The binder covered a patch of strands, loops and neighbouring helices on a pyridoxamine 5'-phosphate oxidase N-terminal domain-containing protein from Actinomycetes. This surface mixed exposed backbone, hydrophobic side chains and positively charged ones. The starting design, a 93-residue minibinder, met it with helix 1, the loop that follows, and helix 4. Every structure here was predicted, and every verdict on binding was computed from those structures rather than measured.

Target sequence: MTITPSAPAALSDDGLAFVREYHLATLTTLRPNGTPHVVAVGFTWDQEAGKARVITSGGSQKAVNAARGGYGAISSVDGGRWLTLEGPARVLDDPESVADAVQRYAERYRQPRINPARVVIEIDVTRILGTAAFKPAAEELTS

Starting binder, the first lead: GEVLFTEDEAVWATVEFVEDHLEIPNLSDEQVAAIEARAREILAERGKADGLYSLADLRVVFLDMAERYAGGDEELLAEYRQEVSNAIAVLGR

Here is the predicted structure of the unmutated complex.
């Protein structure tokens, strides 16, 4: 019997508003030697799936790091408000996943240019840190 | 077969290289225009009669960007040169 995780991580209404606002973030991934690679990114949040996504070019250092199946963390800060979304990372390069991530990015930020090398870094978010108002109240969590 | 790019494709690839590999997100319209203009200048100097550019041509453009954005920082330039190699390798697949 495989024990599966509980329901996907979720943000409160205030958290959802924050990730819809135009904020850049940092993405932390790990190099092969274990040192952190921390760079500026845009990201989107998929509340239904509990996933955060970054679009980039395949072969970029962040994509190479994420493709090794490691851990990723996105941290976004605006004054005293902040949010970190972290969990296992993977890279998707199929056209359907890329198109979906591009559409979500365009809705939050702007339409990206055409990029045949584009991939998606997807974080299956298992931990949410940040401003308390961005996390659901305990009775709203499913487990 | 050799992967070839029109001028516009090579220019667009250069803007994406700066954004994704040199990690300068949310480039302003002015920054994009400057990158495009410089990329077109380099490609024109390559003088391709058929208007098609190779990965070797893109490497020249990407190296120019790497040097510009490294701004004399030798450690950053070394890292950026690795990004150039990575970008060219992916585009050649």
């Amino acid at each position: 019997m495989t024990i599966t995780p509980s329901a996907p991580a979720a943000l409160s209404d205030d958290g959802l508003a924050f990730v819809r606002e135009y904020h850049l973030a940092t993405l932390t991934t790990l190099r092969p030697n274990g040192t952190p690679h921390v760079v500026a990114v845009g990201f989107t949040w998929d509340q239904e799936a509990g996933k955060a996504r970054v679009i980039t070019s395949g072969g970029s250092q962040k994509a190479v790091n994420a493709a090794r199946g490691g851990y990723g963390a996105i941290s976004s800060v605006d004054g005293g408000r902040w949010l970190t979304l972290e969990g296992p990372a993977r890279v998707l390069d199929d056209p359907e996943s890329v198109a979906d991530a591009v559409q979500r990015y365009a809705e939050r930020y702007r339409q990206p240019r055409i990029n045949p090398a584009r991939v998606v870094i997807e974080i299956d978010v298992t931990r949410i840190l940040g401003t308390a108002a961005f996390k659901p109240a305990a009775e709203e969590l499913t487990s | 077969g050799e992967v070839l790019f029109t001028e516009d494709e090579a220019v667009w690839a250069t803007v994406e290289f700066v954004e994704d590999h040199l990690e300068i997100p949310n480039l302003s319209d002015e920054q994009v225009a400057a990158i495009e203009a410089r990329a077109r200048e380099i490609l024109a100097e390559r003088g391709k009669a058929d208007g098609l550019y190779s990965l070797a041509d893109l490497r020249v453009v990407f190296l120019d960007m790497a040097e510009r954005y490294a701004g004399g920082d030798e450690e950053l330039l070394a890292e950026y040169r690795q990004e150039v190699s990575n970008a060219i390798a992916v585009l050649g697949r």

## Trial 1: D20S and N26Y

Binder D20, in helix 1, lay against target T56 and S57 and hydrogen-bonded to S57 and, through its own backbone, K62. Binder N26, in the loop, hydrogen-bonded to target Y22. With D20S and N26Y together, the design was predicted to bind more weakly than the start, and both were dropped. It could not be placed reliably on the target, and neither mutation can be blamed alone.

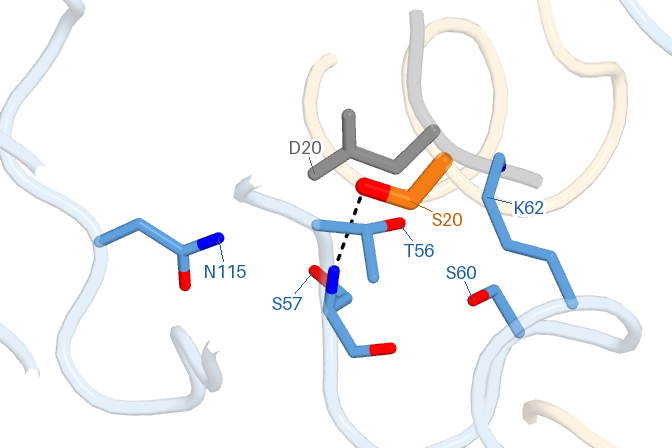
D20S near target T56, S57 and K62, with the old side chain gray, the new one orange and target residues blue. Only one of the repeated predictions is pictured each time, with dashes for its possible hydrogen bonds; a bond that most other predictions lack is treated as absent in the text.

## Trial 2: N26L

N26L replaced the asparagine that bonded to target Y22 with a hydrophobic residue of similar size. On this prediction, the mutation would make binding far stronger, and the variant became the current lead. L26 nestled against target Y22, L24, Y109 and R110, while the backbone of binder L27 gained a hydrogen bond to R110. Covering this largely nonpolar patch was probably worth more than the polar contact it replaced.

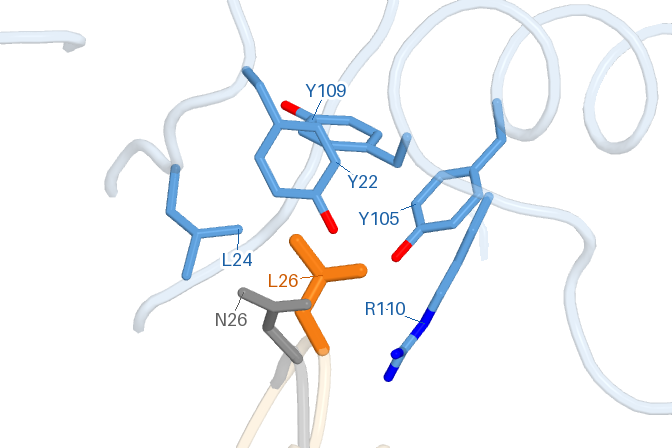
N26L among target Y22, L24, Y109 and R110.

## Trial 3: L26F

L26F put an aromatic ring where leucine had touched target Y22, L24, Y109 and R110. Upon this mutation, the complex was expected to form far less readily, so leucine stayed. F26 kept target L24 and Y109 and reached G42, but lost Y22 and R110. The larger, flat ring may have matched the patch less well than a branched side chain.

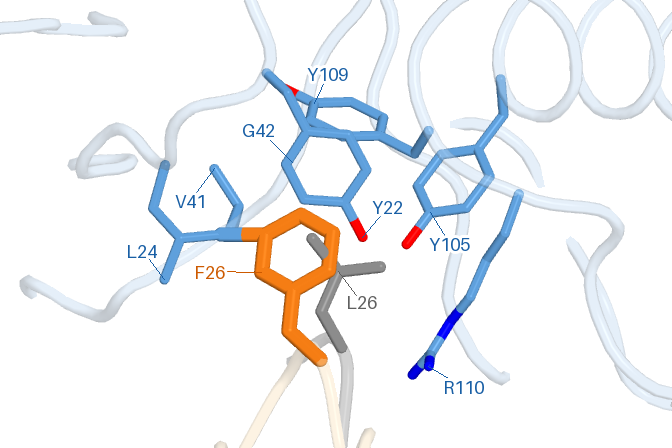
L26F with target Y22, L24, G42, Y109 and R110.

## Trial 4: E19D and N86D

E19D shortened a helix 1 residue that only grazed target Y105. N86D charged a helix 4 residue that rested on target G59 and hydrogen-bonded to its backbone. The computed call for the pair was that binding was sharply down, and neither was kept. No dependable model of the complex emerged. Aspartate cannot donate a hydrogen bond as asparagine can, which might have mattered, but the two effects were not separated.

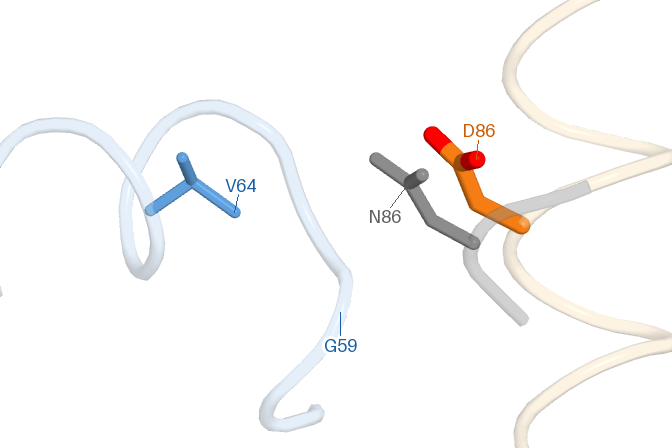
N86D beside target G59 and V64.

## Trial 5: S28M

S28M enlarged a binder loop residue that had no lasting contact with the target. Predicted affinity turned out lower, and the current lead stood. M28 made no lasting contact either. Binder E23 gained a hydrogen bond to target H37, while binder E83 and N86 lost theirs to the target backbone. The contacts did not explain how the mutation reached helix 4.

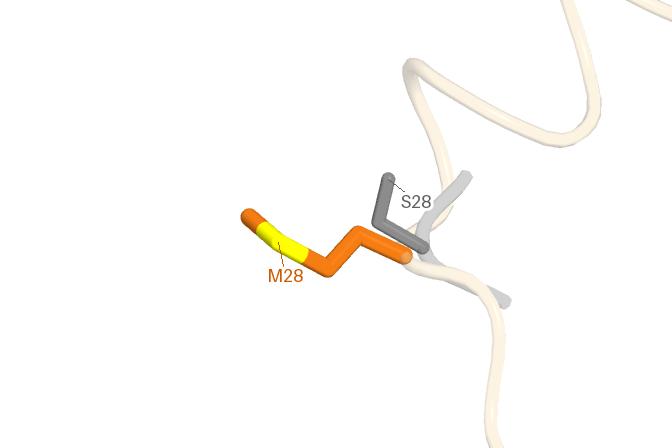
S28M, with no target residue near enough to draw.

## Trial 6: D20Y

D20Y replaced the aspartate that sat on target T56 and S57 and bonded to S57 and K62. This binder was predicted to bind far more weakly than the current lead and was set aside. Y20 still touched target T56 and S57 and found a hydrogen bond to R118, but the original bonds vanished, and binder L26 lost touch with target R110. The new bond apparently did not repay those losses.

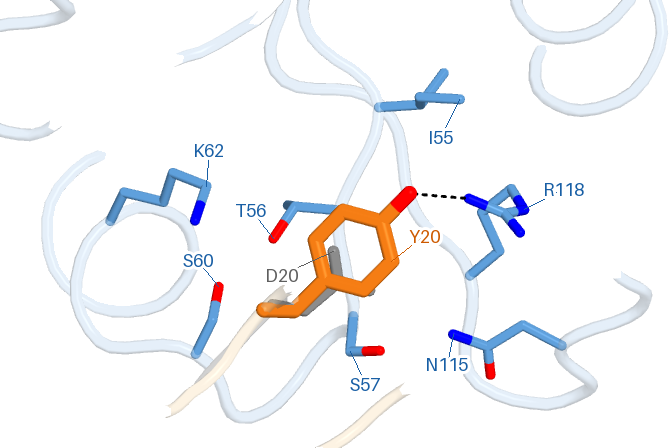
D20Y with target T56, S57, K62 and R118.

## Trial 7: E19P and E36A

Binder E19 only brushed target Y105, and binder E36, in helix 2, had no regular partner on the target. As modelled, E19P with E36A would make binding weaker, so neither was carried forward. Neither new residue engaged the target. Binder D29 gained a salt bridge to target R110, but L26 lost its contact there, and binder E16 lost its hydrogen bond to target N115. Proline may have distorted helix 1, though E36A could also have contributed.

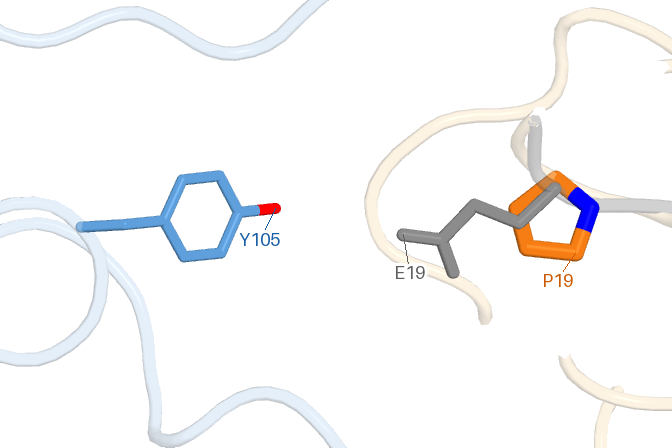
E19P near target Y105.

## Trial 8: E23D

E23D shortened the loop glutamate that leaned on target V39 and formed a salt bridge with K62. With this mutation, the complex was predicted to form more readily, and the variant became the current lead. D23 kept both contacts. Elsewhere, binder W12 gained contacts with target R113 and the I114 backbone, and binder D20 a hydrogen bond to target N115. The shorter side chain perhaps let helix 1 settle more snugly.

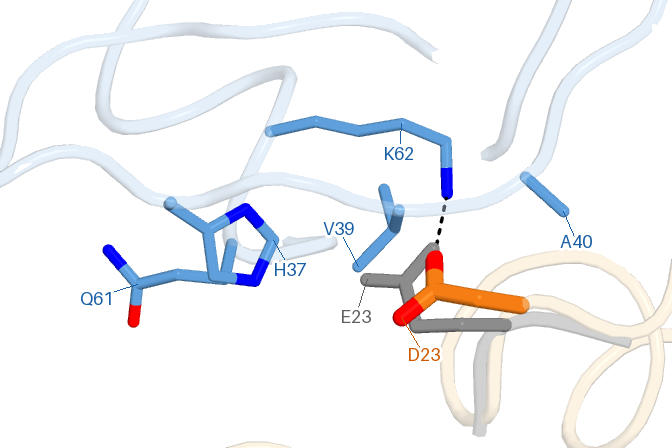
E23D with target H37, V39 and K62.

## Trial 9: D23L

D23L made the residue facing target V39 and K62 hydrophobic. The call from the prediction was that binding fell steeply, and aspartate was retained. L23 still touched target V39, but the salt bridge was gone, probably leaving the lysine's charge short of a polar partner.

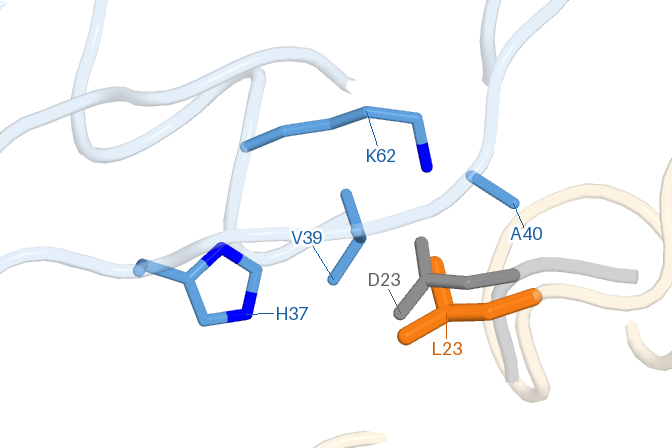
D23L beside target V39 and K62.

## Trial 10: E83K

E83K reversed the charge of a helix 4 residue that lay on target S60 and Q61 and hydrogen-bonded to the Q61 backbone. Computed affinity came out lower, so glutamate stayed. K83 merely skimmed target H37 and Q61, and binder E79 lost its salt bridge to target R31. A likely reason is that lysine, unlike glutamate, cannot accept a hydrogen bond from a backbone NH.

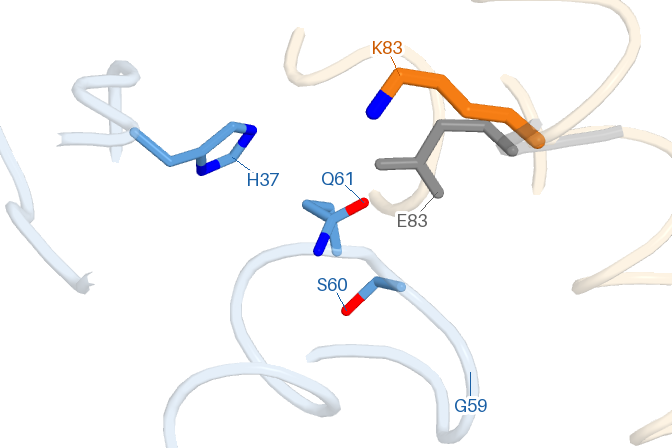
E83K with target H37, S60 and Q61.

## Trial 11: L26F

L26F was tried again, now alongside D23, where leucine touched target Y22, L24, Y105, Y109 and R110. This binder was expected to bind more weakly than the current lead and was not kept. F26 held all those partners except R110. Both phenylalanine variants lost that contact, suggesting that shape mattered here as well as hydrophobicity.

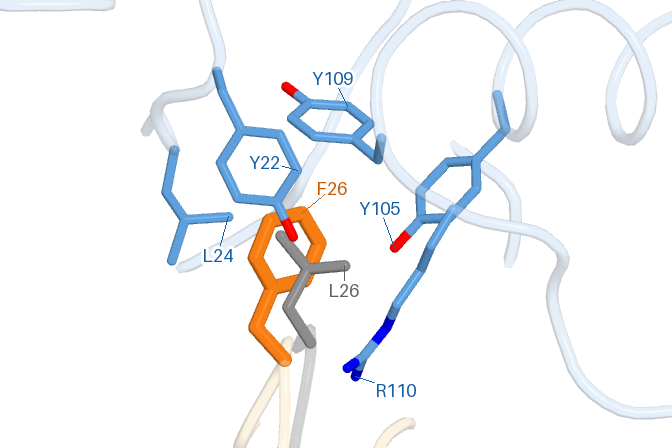
L26F among target Y22, L24, Y105, Y109 and R110.

## Trial 12: L26P

L26P put proline in place of the leucine lying among the target's tyrosines, L24 and R110. By this prediction, binding would be much weaker, and the current lead was unchanged. P26 reached only target L24. Proline was probably too compact to span the patch and may also have constrained the loop.

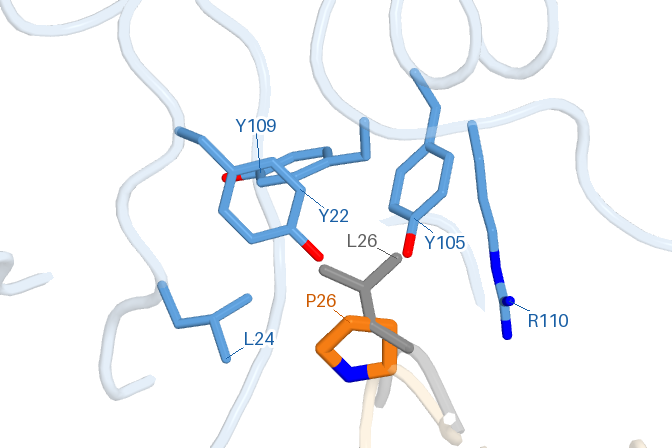
L26P with target Y22, L24, Y109 and R110.

## Trial 13: H21Y

H21Y enlarged the helix 1 ring that rested on target G59 and S60. After the mutation, the complex was predicted to form about as readily, and histidine stayed. Y21 kept both contacts and added target S57. Either ring seemed able to lie against this loop, and the extra contact brought no evident benefit.

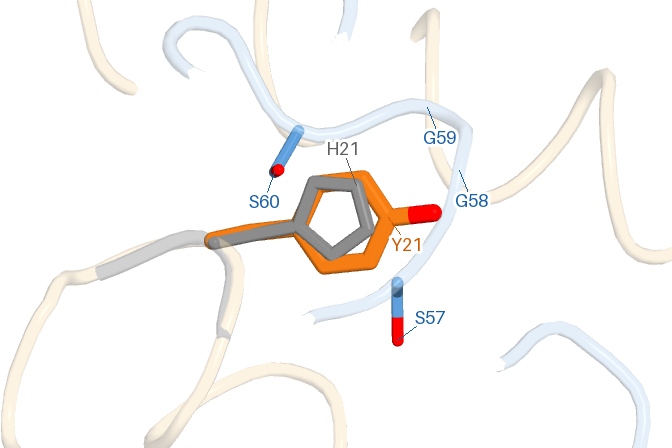
H21Y against target S57, G58, G59 and S60.

## Trial 14: W12L and E16N

In helix 1, W12 lay on target R113 and I114 and hydrogen-bonded to the I114 backbone. Binder E16 touched target R113, bonded to N115 and formed a salt bridge with R118. For W12L with E16N, the computed call was that binding was up, and both entered the current lead. L12 kept the packing on target R113 and I114, while N16 rested on N115 and took over the bond to the I114 backbone, giving up the salt bridge. The smaller pair may have fitted this loop better, but neither can be credited alone.

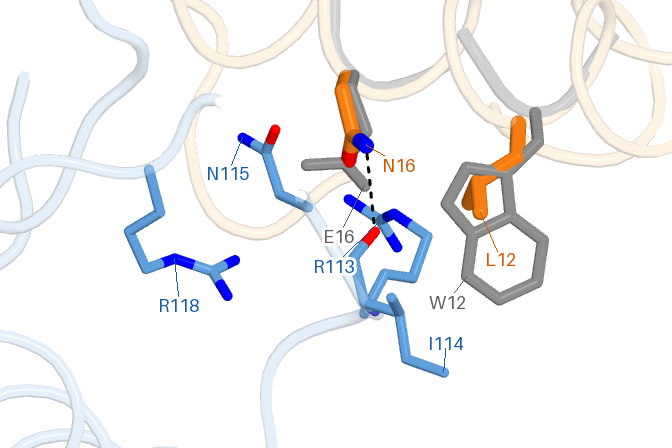
W12L and E16N with target R113, I114, N115 and R118.

## Trial 15: D23N

D23N removed the charge from the residue touching target V39 and paired with K62. Predicted affinity turned out essentially unchanged, and aspartate remained. N23 kept target V39 and exchanged the salt bridge for a hydrogen bond to K62. Taken with glutamate and leucine, this suggested that a short polar side chain mattered more than charge.

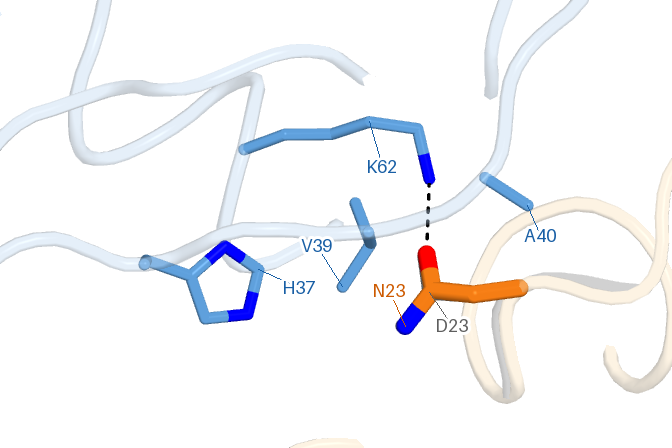
D23N near target V39 and K62.

## Trial 16: D20W

D20W replaced the aspartate that touched target T56 and bonded to S57, N115 and K62. This binder was predicted to bind about as strongly as the current lead, which stayed in place. W20 spread over target I55, T56, S57 and Y105, and its backbone bonded to T56 and K62. Broader packing and those backbone bonds, both missing with tyrosine, plausibly offset the lost side-chain hydrogen bonds.

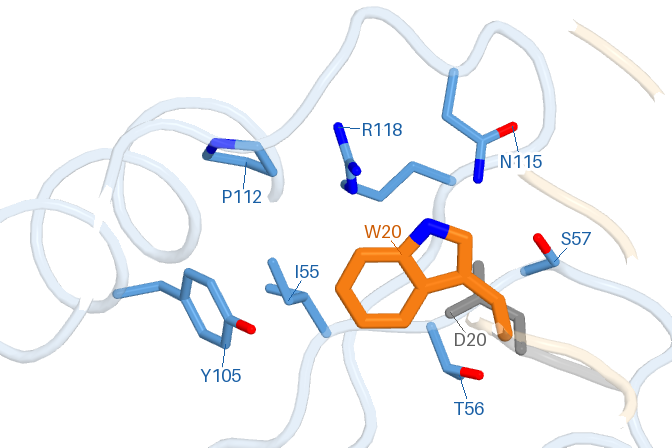
D20W with target I55, T56, S57 and Y105.

## What the target wants

The best design was that of trial 14, carrying W12L, E16N, E23D and N26L. It was predicted to bind far better than the start, with a confidently modelled interface.

Final binder: GEVLFTEDEAVLATVNFVEDHLDIPLLSDEQVAAIEARAREILAERGKADGLYSLADLRVVFLDMAERYAGGDEELLAEYRQEVSNAIAVLGR

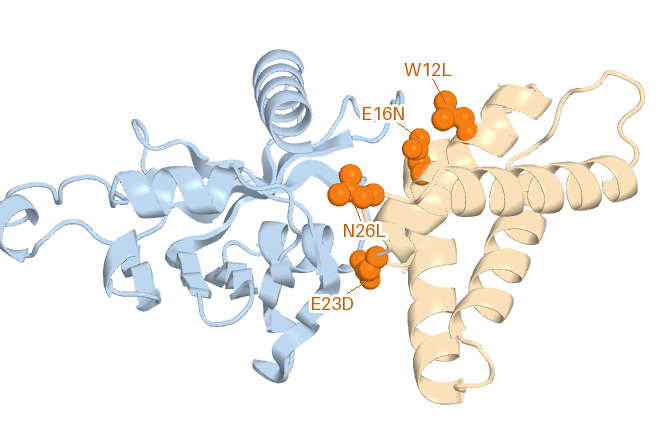
The final complex, with the target pale blue, the binder pale orange and side chains that differ from the start as orange spheres.

The predictions most clearly favored leucine at binder position 26, against target Y22, L24, Y109 and R110. At position 23 they favored a short polar partner for target K62, either aspartate or asparagine. Position 20 suited an aspartate bonded to target S57, though tryptophan did about as well, and position 21 accepted histidine or tyrosine. Binder L12 and N16 were favored as a pair along the target loop from R113 to N115. On helix 4, the best design kept E83 and N86 bonded to the backbone of target Q61 and G59.

The predictions argued against phenylalanine or proline at binder position 26, leucine at 23, tyrosine at 20, lysine at 83 and methionine at 28. The pairs D20S with N26Y, E19D with N86D, and E19P with E36A were also disfavored, though their members were never tested singly.